Researcher: The surface this nanobody covers belongs to a bacterial four helix bundle protein, and takes in its N-terminal loop and the neighbouring helices.

The target sequence is MAKIERFEDIDAWQKGRELTKIIYKLTAQGDIAKDFALKDQLRRASISIMANIAEGFEREGNKEFKQFLAMAKGSVGELKSHLYVALDSSRMSQQDFNQLMGLANETSRLIAGFLRYLKDSDHKGSKFK

The starting nanobody is EVQLVESGGGLVQPGGSLRLSCAASGFSFDDQNMSWVRQAPGKGLEWVATIRAYSGSTDYVDSVKGRFTISRDNAKKSLYLQMNSLRAEDTAVYYCALGMIVPWMSGYRGQGTLVTVSS

Predicted structure:
């Protein structure tokens, strides 16, 4: 398996970055841009995904990293919940909702996969790097 | 939406060379790690090589080090695998895959291109 040398190498972080870019793009225009509370919630949740992955990596030890990955996964869940609010309140089109939900689901899956990778590394007795 | 299309496979003699290509679309290619994986007849998937999105640094499975070179062209949204000094055990279907750690966990890979190394 390829080594993770920096947090930017983490697939889940990369997908979270893509998700965050699109959240900021879509919440800067249209009716959602005028809903400051919902816009802020969407943006904060997406940033938290990236931040938790990066912070977990920078802390030493697989146990702490797993805790931060779980928090990142929780932030994906929060984001997904806000996306339903955006859809149901007509702040977001069905097309944009589908795009963002797809990216959120992929990000969650990548976090879960990385958690499994770290569990397998502990089983083999090797550091995740 | 995500599309990965491999090409360049074929029949080659031991010691020969091939260059595999992968055309990518439907995602932010520049920002994603990319890998090659392979599946020999009757075997599971084996990770072959990875190239990282930002640093461009590479890693290889031990059995191909010194013989295979992974590269990418972000302008063309393309991934490459230069395979030299091919051996019979390199016979496999080769897949371009999205990501570094979890080719089998990501679910995004192409249809594959067959490489057969035979006398």
């Amino acid at each position: 398996m390829a080594k993770i040398e920096r947090f930017e190498d983490i697939d889940a972080w990369q997908k979270g970055r893509e998700l965050t870019k699109i959240i900021y793009k879509l919440t800067a225009q249209g009716d959602i841009a005028k809903d400051f509370a919902l816009k802020d919630q969407l943006r904060r949740a997406s940033i938290s995904i990236m931040a938790n992955i990066a912070e977990g990596f920078e802390r030493e030890g697989n146990k702490e990293f797993k805790q931060f990955l779980a928090m990142a996964k929780g932030s994906v869940g929060e984001l997904k919940s806000h996306l339903y609010v955006a859809l149901d309140s007509s702040r977001m089109s069905q097309q944009d909702f589908n795009q963002l939900m797809g990216l959120a689901n992929e990000t969650s899956r990548l976090i879960a996969g990385f958690l499994r990778y770290l569990k397998d590394s502990d089983h083999k007795g090797s550091k995740f790097k | 939406e995500v599309q990965l299309v491999e090409s360049g496979g074929g029949l080659v003699q031991p010691g020969g060379s091939l260059r595999l290509s992968c055309a990518a679309s439907g995602f932010s290619f520049d920002d994603q790690n990319m890998s090659w994986v392979r599946q020999a007849p009757g075997k599971g998937l084996e990770w072959v090589a990875t190239i990282r999105a930002y640093s461009g640094s590479t890693d290889y499975v031990d059995s191909v080090k010194g013989r295979f070179t992974i590269s990418r062209d972000n302008a063309k949204k393309s991934l490459y695998l230069q395979m030299n000094s091919l051996r019979a055990e390199d016979t496999a279907v080769y897949y371009c895959a999205l990501g570094m750690i979890v080719p089998w966990m990501s679910g995004y890979r192409g249809q594959g291109t067959l490489v057969t190394v035979s006398s």

Numbering runs sequentially along each chain, with no antibody scheme. How do the two meet?

Modeller: All structures and outcomes here are computed predictions, not experimental measurements. In the binder's CDR1, Asp31 forms salt bridges with target Arg17 and Lys21, while Asn33 hydrogen-bonds to target Asp9, Asp11 and Gln14. CDR2 and the adjacent framework meet the target's N-terminal region. CDR3 reaches from there to target Glu106, Phe114 and Tyr117. This design is the current lead.

Researcher: What happens with N33D, I101Y and P103A?

Modeller: A large loss is predicted, with no reliable pose. Binder Asn33 hydrogen-bonds to target Asp11, Gln14 and the Asp9 backbone, so aspartate would put negative charge beside acids. In CDR3, Ile101 lies against target Ile4, Phe114 and Tyr117, while Pro103 has no lasting contact. The swaps' effects cannot be separated, and none is kept.

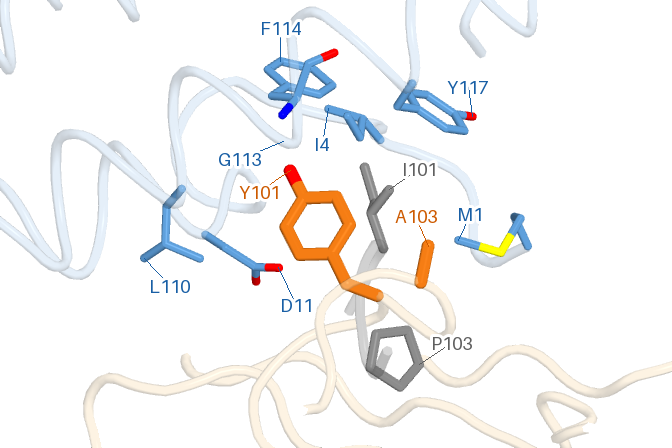
I101Y and P103A overlaid on the lead's pose near target Ile4, Phe114 and Tyr117, with old side chains gray, new ones orange and target residues blue. These views use one predicted model apiece and draw its polar contacts as dashes; the text counts only contacts that most of the models share.

Researcher: And S28H, Q32S and M100R?

Modeller: That design is expected to be a much weaker binder and is dropped. In CDR1, Ser28 rests on target Glu18 and Gln32 grazes the same helix. Binder Met100 nestles against target Ala2, Ile4 and Asp9, where a long, charged arginine may fit poorly, though the variant's placement is uncertain.

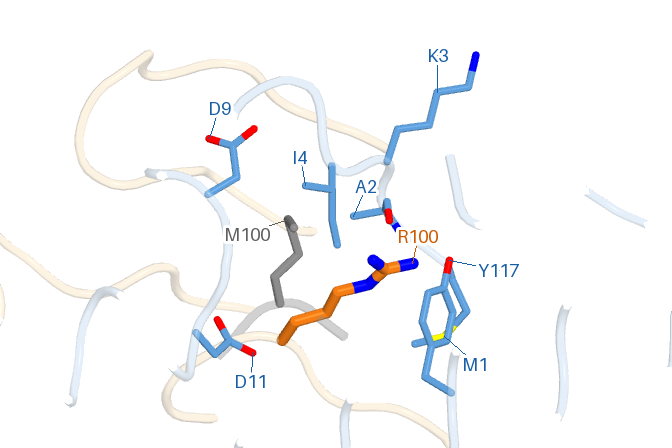
M100R superimposed on the lead's pose beside target Ala2, Ile4 and Asp9.

Researcher: What about R52Y, A53F and Y54G in CDR2?

Modeller: Together they are predicted to be strongly deleterious, so the current lead stands. Binder Arg52 pairs with target Asp9 and bonds to the Lys3 backbone. Binder Tyr54 covers target Glu8 and Gln14 and bonds to Arg17. No dependable pose emerges, but removing that charge and ring while enlarging binder Ala53 plausibly spoils the loop's fit.

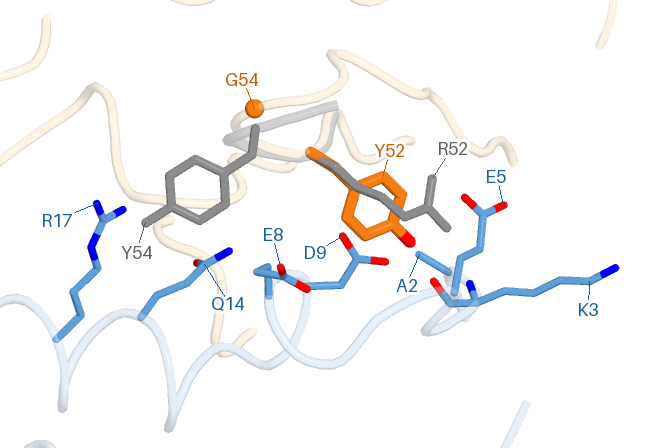
R52Y and Y54G placed on the lead's pose near target Glu8, Asp9 and Arg17.

Researcher: How do R52K, S55G and M100D fare?

Modeller: They are expected to hurt badly and are discarded. The new contacts are unclear. Lysine keeps the charge of binder Arg52 but lacks its branched hydrogen-bonding group, and aspartate replacing binder Met100 may be repelled by target Asp9 and Asp11. Binder Ser55 has no stable contact to lose.

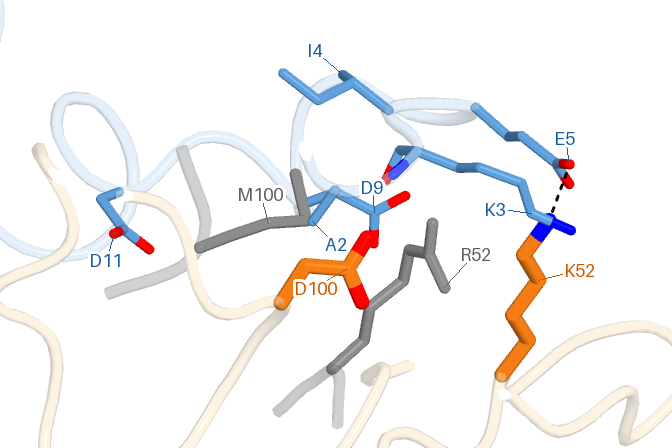
M100D and R52K with target Lys3, Asp9 and Asp11.

Researcher: Take N33V with M105L.

Modeller: The predicted loss is large, and neither swap stays. Valine's side chain cannot make the hydrogen bonds of binder Asn33, whereas Met105 in CDR3 only brushes target Gly113 and Arg116. That casts suspicion on valine, without a trustworthy pose to confirm it.

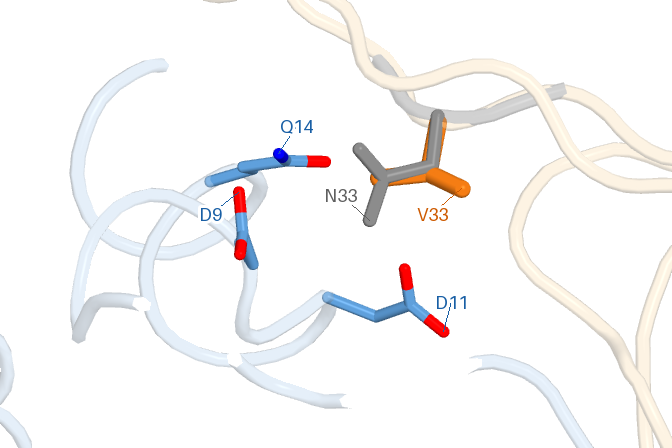
N33V overlaid on the lead's pose among target Asp9, Asp11 and Gln14.

Researcher: What comes of S28K, R52H and G99N?

Modeller: A far weaker binder is expected, leaving the current lead unchanged. Histidine is shorter than arginine and mostly uncharged, so it probably cannot sustain the salt bridge to target Asp9. The other swaps add bulk near target Glu18 and Asp11, but the resulting arrangement is unresolved.

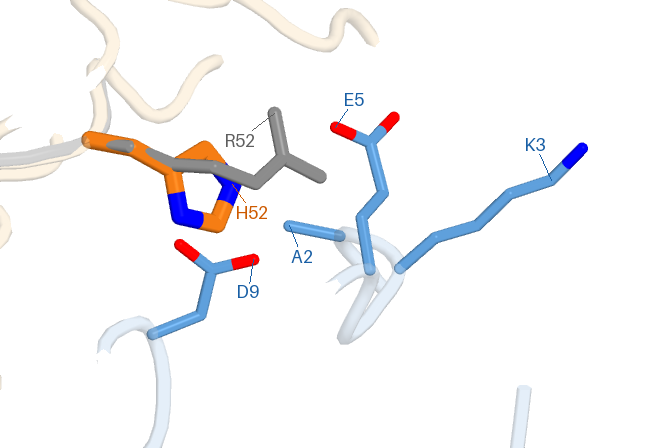
R52H set on the lead's pose beside target Lys3, Glu5 and Asp9.

Researcher: Suppose the swaps are Q32Y, Y54G and M100I.

Modeller: The combination is predicted to be highly deleterious and is not adopted. Glycine removes the ring and hydroxyl that binder Tyr54 offers target Glu8, Gln14 and Arg17. Branched isoleucine may also fit less well than flexible Met100. Without a credible pose, the effect of enlarging the binder's lightly engaged Gln32 is unreadable.

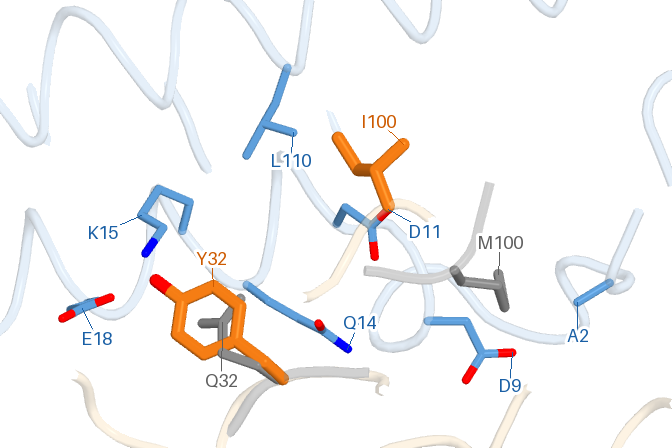
M100I and Q32Y mapped onto the lead's pose near target Asp9, Lys15 and Glu18.

Researcher: And S28R with N33L?

Modeller: This pair is expected to hurt severely and is set aside, with no settled pose. Arginine in place of binder Ser28 could in principle suit target Glu18. Leucine, though, is roughly asparagine's size without its amide, suggesting that filling the space beside target Asp11 and Gln14 is insufficient.

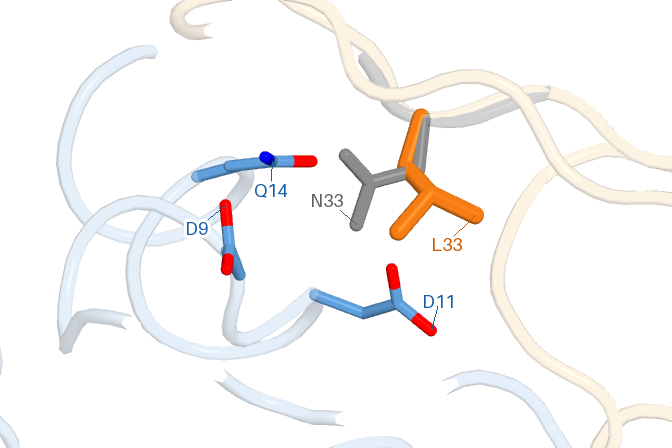
N33L superimposed on the lead's pose with target Asp9, Asp11 and Gln14.

Researcher: What do F27P, N33E and S57F do?

Modeller: They bring a large predicted loss and no clear placement, so the start remains the current lead. Glutamate replacing binder Asn33 would bring extra length and negative charge toward target Asp11. Binder Phe27 skims target Glu18 and binder Ser57 has no regular partner, although proline could also distort CDR1.

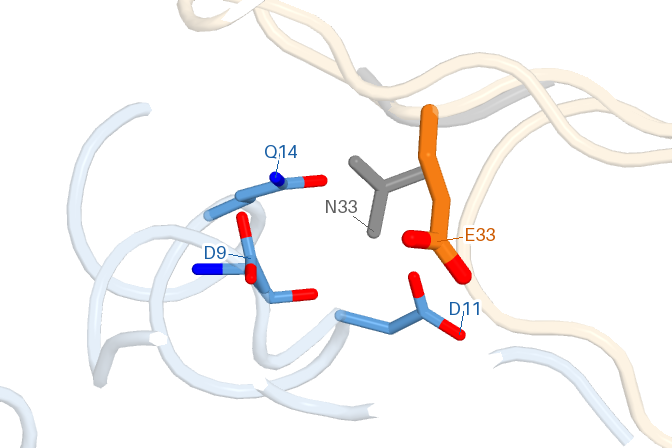
N33E laid over the lead's pose beside target Asp9, Asp11 and Gln14.

Researcher: How about Q32Y, V102I and Y108N?

Modeller: This design is expected to be a stronger binder and becomes the current lead. Where binder Gln32 only grazes target Gln14, Lys15 and Glu18, tyrosine lies against them and hydrogen-bonds to Lys15 and Glu18. Its ring and hydroxyl seem suited to those long polar side chains. In CDR3, Asn108 trades packing on target Glu106 for a hydrogen bond, while Ile102 loses valine's faint contacts. Credit belongs to the set.

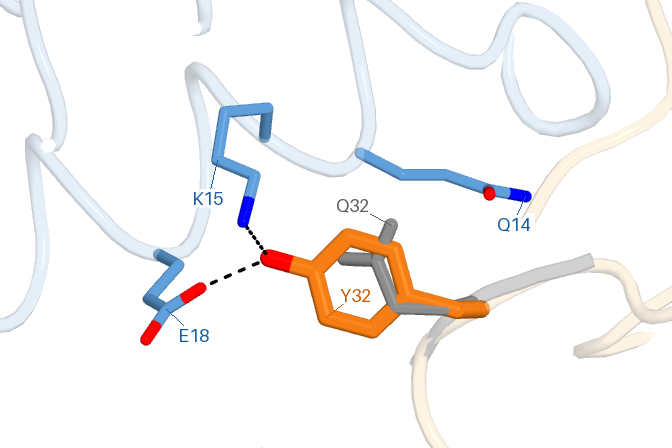
Q32Y with target Gln14, Lys15 and Glu18.

Researcher: From there, what about D31K and S57G?

Modeller: They are predicted to be strongly deleterious and are rejected. Binder Asp31 has a salt bridge to target Lys21, whereas lysine merely brushes target Gln14 and Arg17, as might follow from facing a basic patch. Glycine loses binder Ser57's light touch on target Glu5. Added packing of binder Tyr54 against target Trp13 and Arg17 does not compensate.

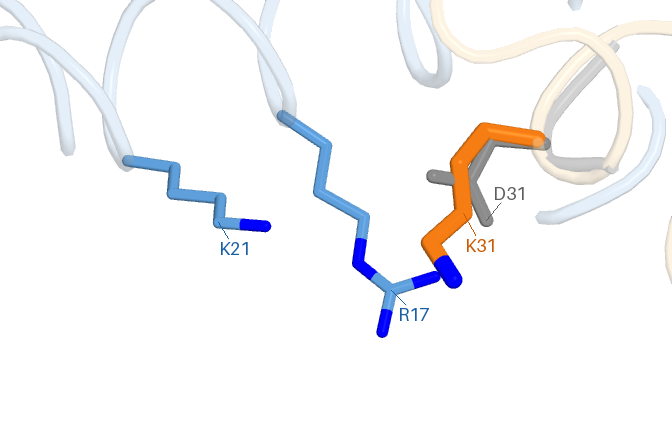
D31K with target Arg17 and Lys21.

Researcher: And I101Y, M105E and S106G in CDR3?

Modeller: That is a predicted gain, and all three enter the current lead. The contacts explain it poorly. Binder Tyr101 loses isoleucine's packing on target Met1 and Phe114 and its backbone bond to Asp11. Binder Glu105 gains packing on target Leu110 and a backbone bond to Arg109, but sits near the like charge of Asp11. Binder Gly106 hardly engages, while binder Trp104 gains contact with target Tyr117.

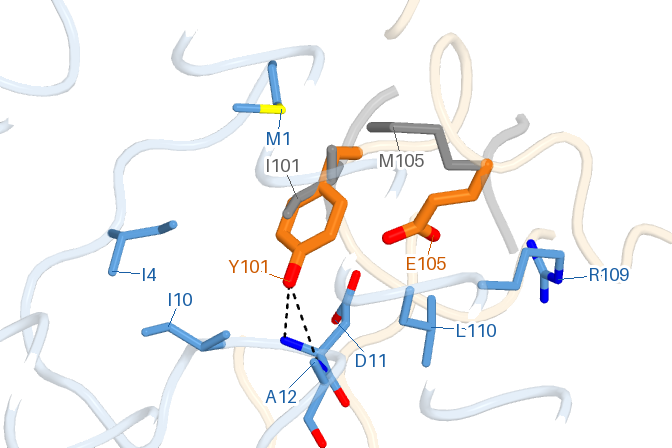
I101Y and M105E with target Met1, Asp11, Arg109 and Leu110.

Researcher: What follows from Y54D and Y101G?

Modeller: A much weaker binder is expected, so both tyrosines stay. Binder Tyr54 rests on target Glu8 and bonds to Arg17, and aspartate would put a short acid near that glutamate. Binder Tyr101 makes only glancing contacts, but glycine might loosen CDR3. The pose is too uncertain to check either idea.

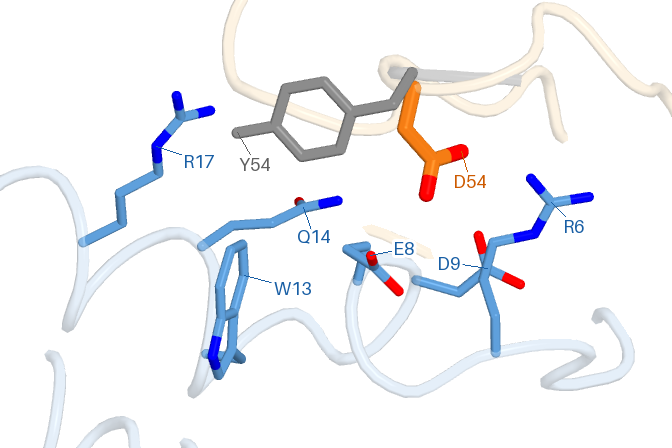
Y54D overlaid on the lead's pose near target Glu8, Asp9 and Arg17.

Researcher: Consider A53S, L98R and W104G.

Modeller: Together they are expected to hurt greatly, and the current lead holds. Binder Ser53 gains a hydrogen bond to target Gln14. Binder Arg98, replacing a leucine without steady contacts, pairs with target Glu106 but approaches Lys15, a possible repulsion. Binder Gly104 keeps the backbone bond to target Arg116 while losing tryptophan's packing on Gly113 and Tyr117. No single cause is isolated.

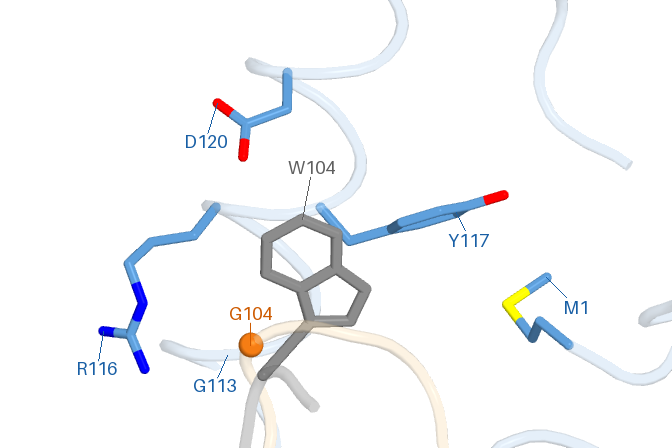
W104G with target Gly113, Arg116 and Tyr117.

Researcher: What of N33D with M100T?

Modeller: The predicted loss is again large, and neither is retained. No convincing pose forms. Aspartate removes binder Asn33's side-chain hydrogen-bond donor, and threonine probably lacks the reach of binder Met100 across target Ala2, Ile4, Asp9 and Asp11.

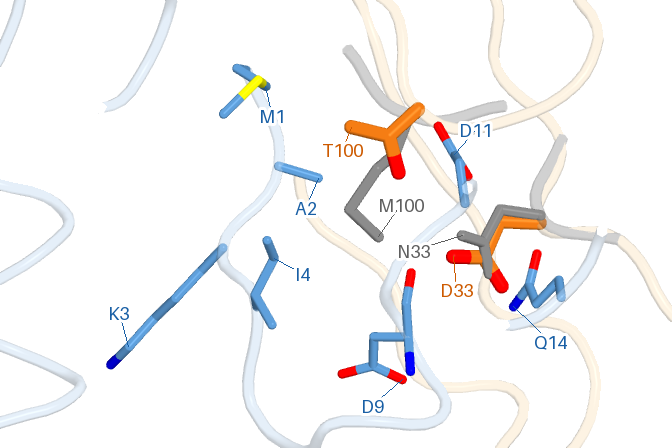
M100T and N33D placed on the lead's pose near target Ile4, Asp9, Asp11 and Gln14.

Researcher: And W104G with E105M?

Modeller: The pair is predicted to be beneficial and joins the current lead. Binder Gly104 gives up tryptophan's contacts, but restored Met105 lies against target Arg109, Leu110 and Gly113, and the acid near target Asp11 is gone. Better packing and less repulsion may account for the result. Evidently glycine at binder position 104 is acceptable in this setting.

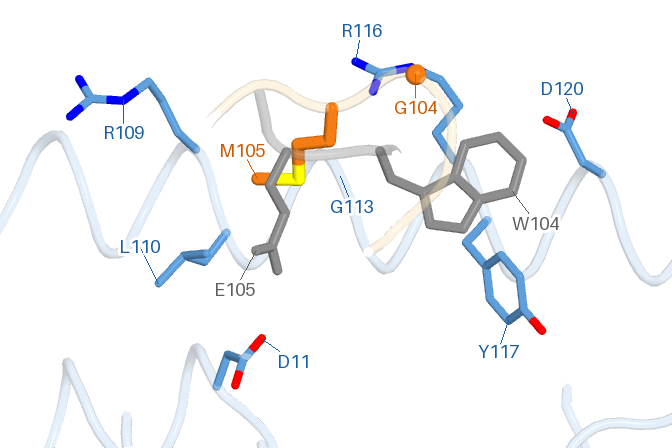
E105M and W104G with target Asp11, Arg109, Leu110, Gly113 and Tyr117.

Researcher: How do R52Y, G99R and M105F compare?

Modeller: They are expected to give a far weaker binder and are dropped. Binder Tyr52 keeps the bond to target Lys3's backbone but forfeits arginine's salt bridges to Glu5 and Asp9. Binder Arg99, unlike glycine, pairs with target Glu106, yet comes close to Lys15. Binder Phe105 loses methionine's packing on target Leu110. At target Asp9, binder Ser55 gains a hydrogen bond while binder Met100 loses its packing. Poorer charge matching is a plausible cause.

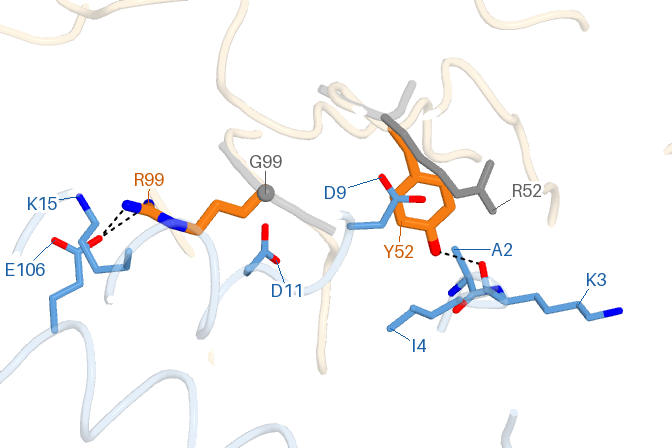
R52Y and G99R with target Lys3, Asp9, Lys15 and Glu106.

Researcher: What about Y32D, G99R and N108H?

Modeller: A large predicted loss keeps them out. Binder Asp32 forms a salt bridge with target Lys15 but lacks tyrosine's packing and its bond to Glu18. Binder Arg99 again pairs with target Glu106, now near both Lys15 and Arg109, and binder His108 has no lasting contact. Binder Asp31 also loses its salt bridges, and binder Tyr54 its bond to target Arg17, so the new ion pairs seem to come at a wider cost.

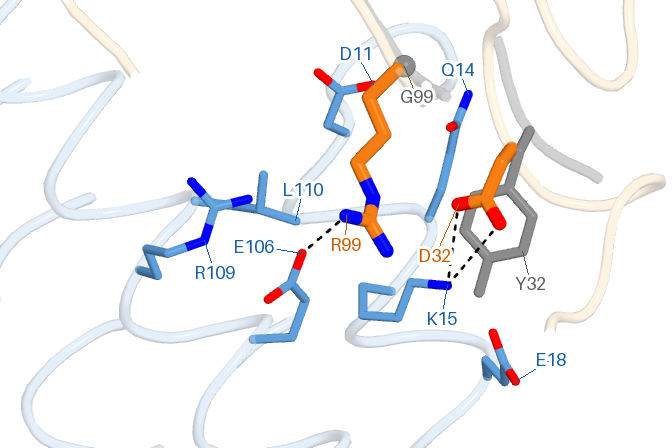
G99R and Y32D with target Lys15, Glu18, Glu106 and Arg109.

Researcher: Which design is best overall?

Modeller: The one carrying Q32Y, I101Y, V102I, W104G, S106G and Y108N, which is expected to be a much stronger binder than the start and has a confidently modelled interface.

Its sequence is EVQLVESGGGLVQPGGSLRLSCAASGFSFDDYNMSWVRQAPGKGLEWVATIRAYSGSTDYVDSVKGRFTISRDNAKKSLYLQMNSLRAEDTAVYYCALGMYIPGMGGNRGQGTLVTVSS

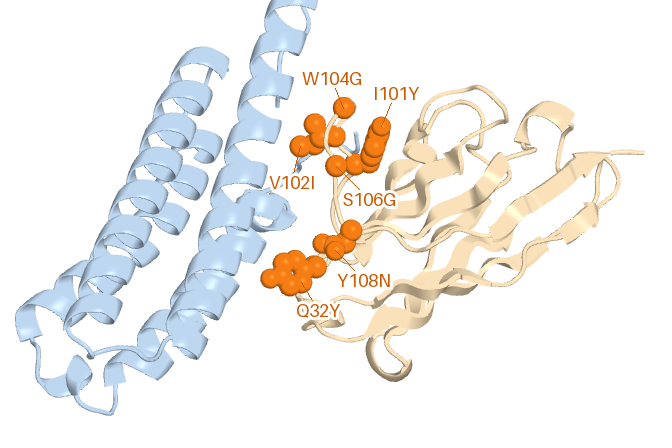
The final complex, with the target pale blue, the binder pale orange and side chains that differ from the start as orange spheres.

Researcher: So what does this target want from a binder?

Modeller: The predictions favor closely matched polar groups. In CDR1, that means an acid at 31 for target Arg17 and Lys21, tyrosine at 32 along target Gln14, Lys15 and Glu18, and asparagine's small amide at 33 for target Asp9, Asp11 and Gln14. In CDR2, they favor arginine at 52 for target Glu5 and Asp9, and tyrosine at 54 for target Glu8 and Arg17.

In CDR3 they favor nonpolar packing: Met100 on target Ala2 and Ile4, Ile102 on target Met1, Phe114 and Tyr117, Pro103 on target Tyr117, and Met105 around target Leu110. They disfavor designs that replace binder Asn33, Arg52, Tyr54 or Met100, reverse the charge at 31, or put arginine at 98 or 99 near target Lys15. Because every design combines swaps, these preferences for individual positions remain inferences.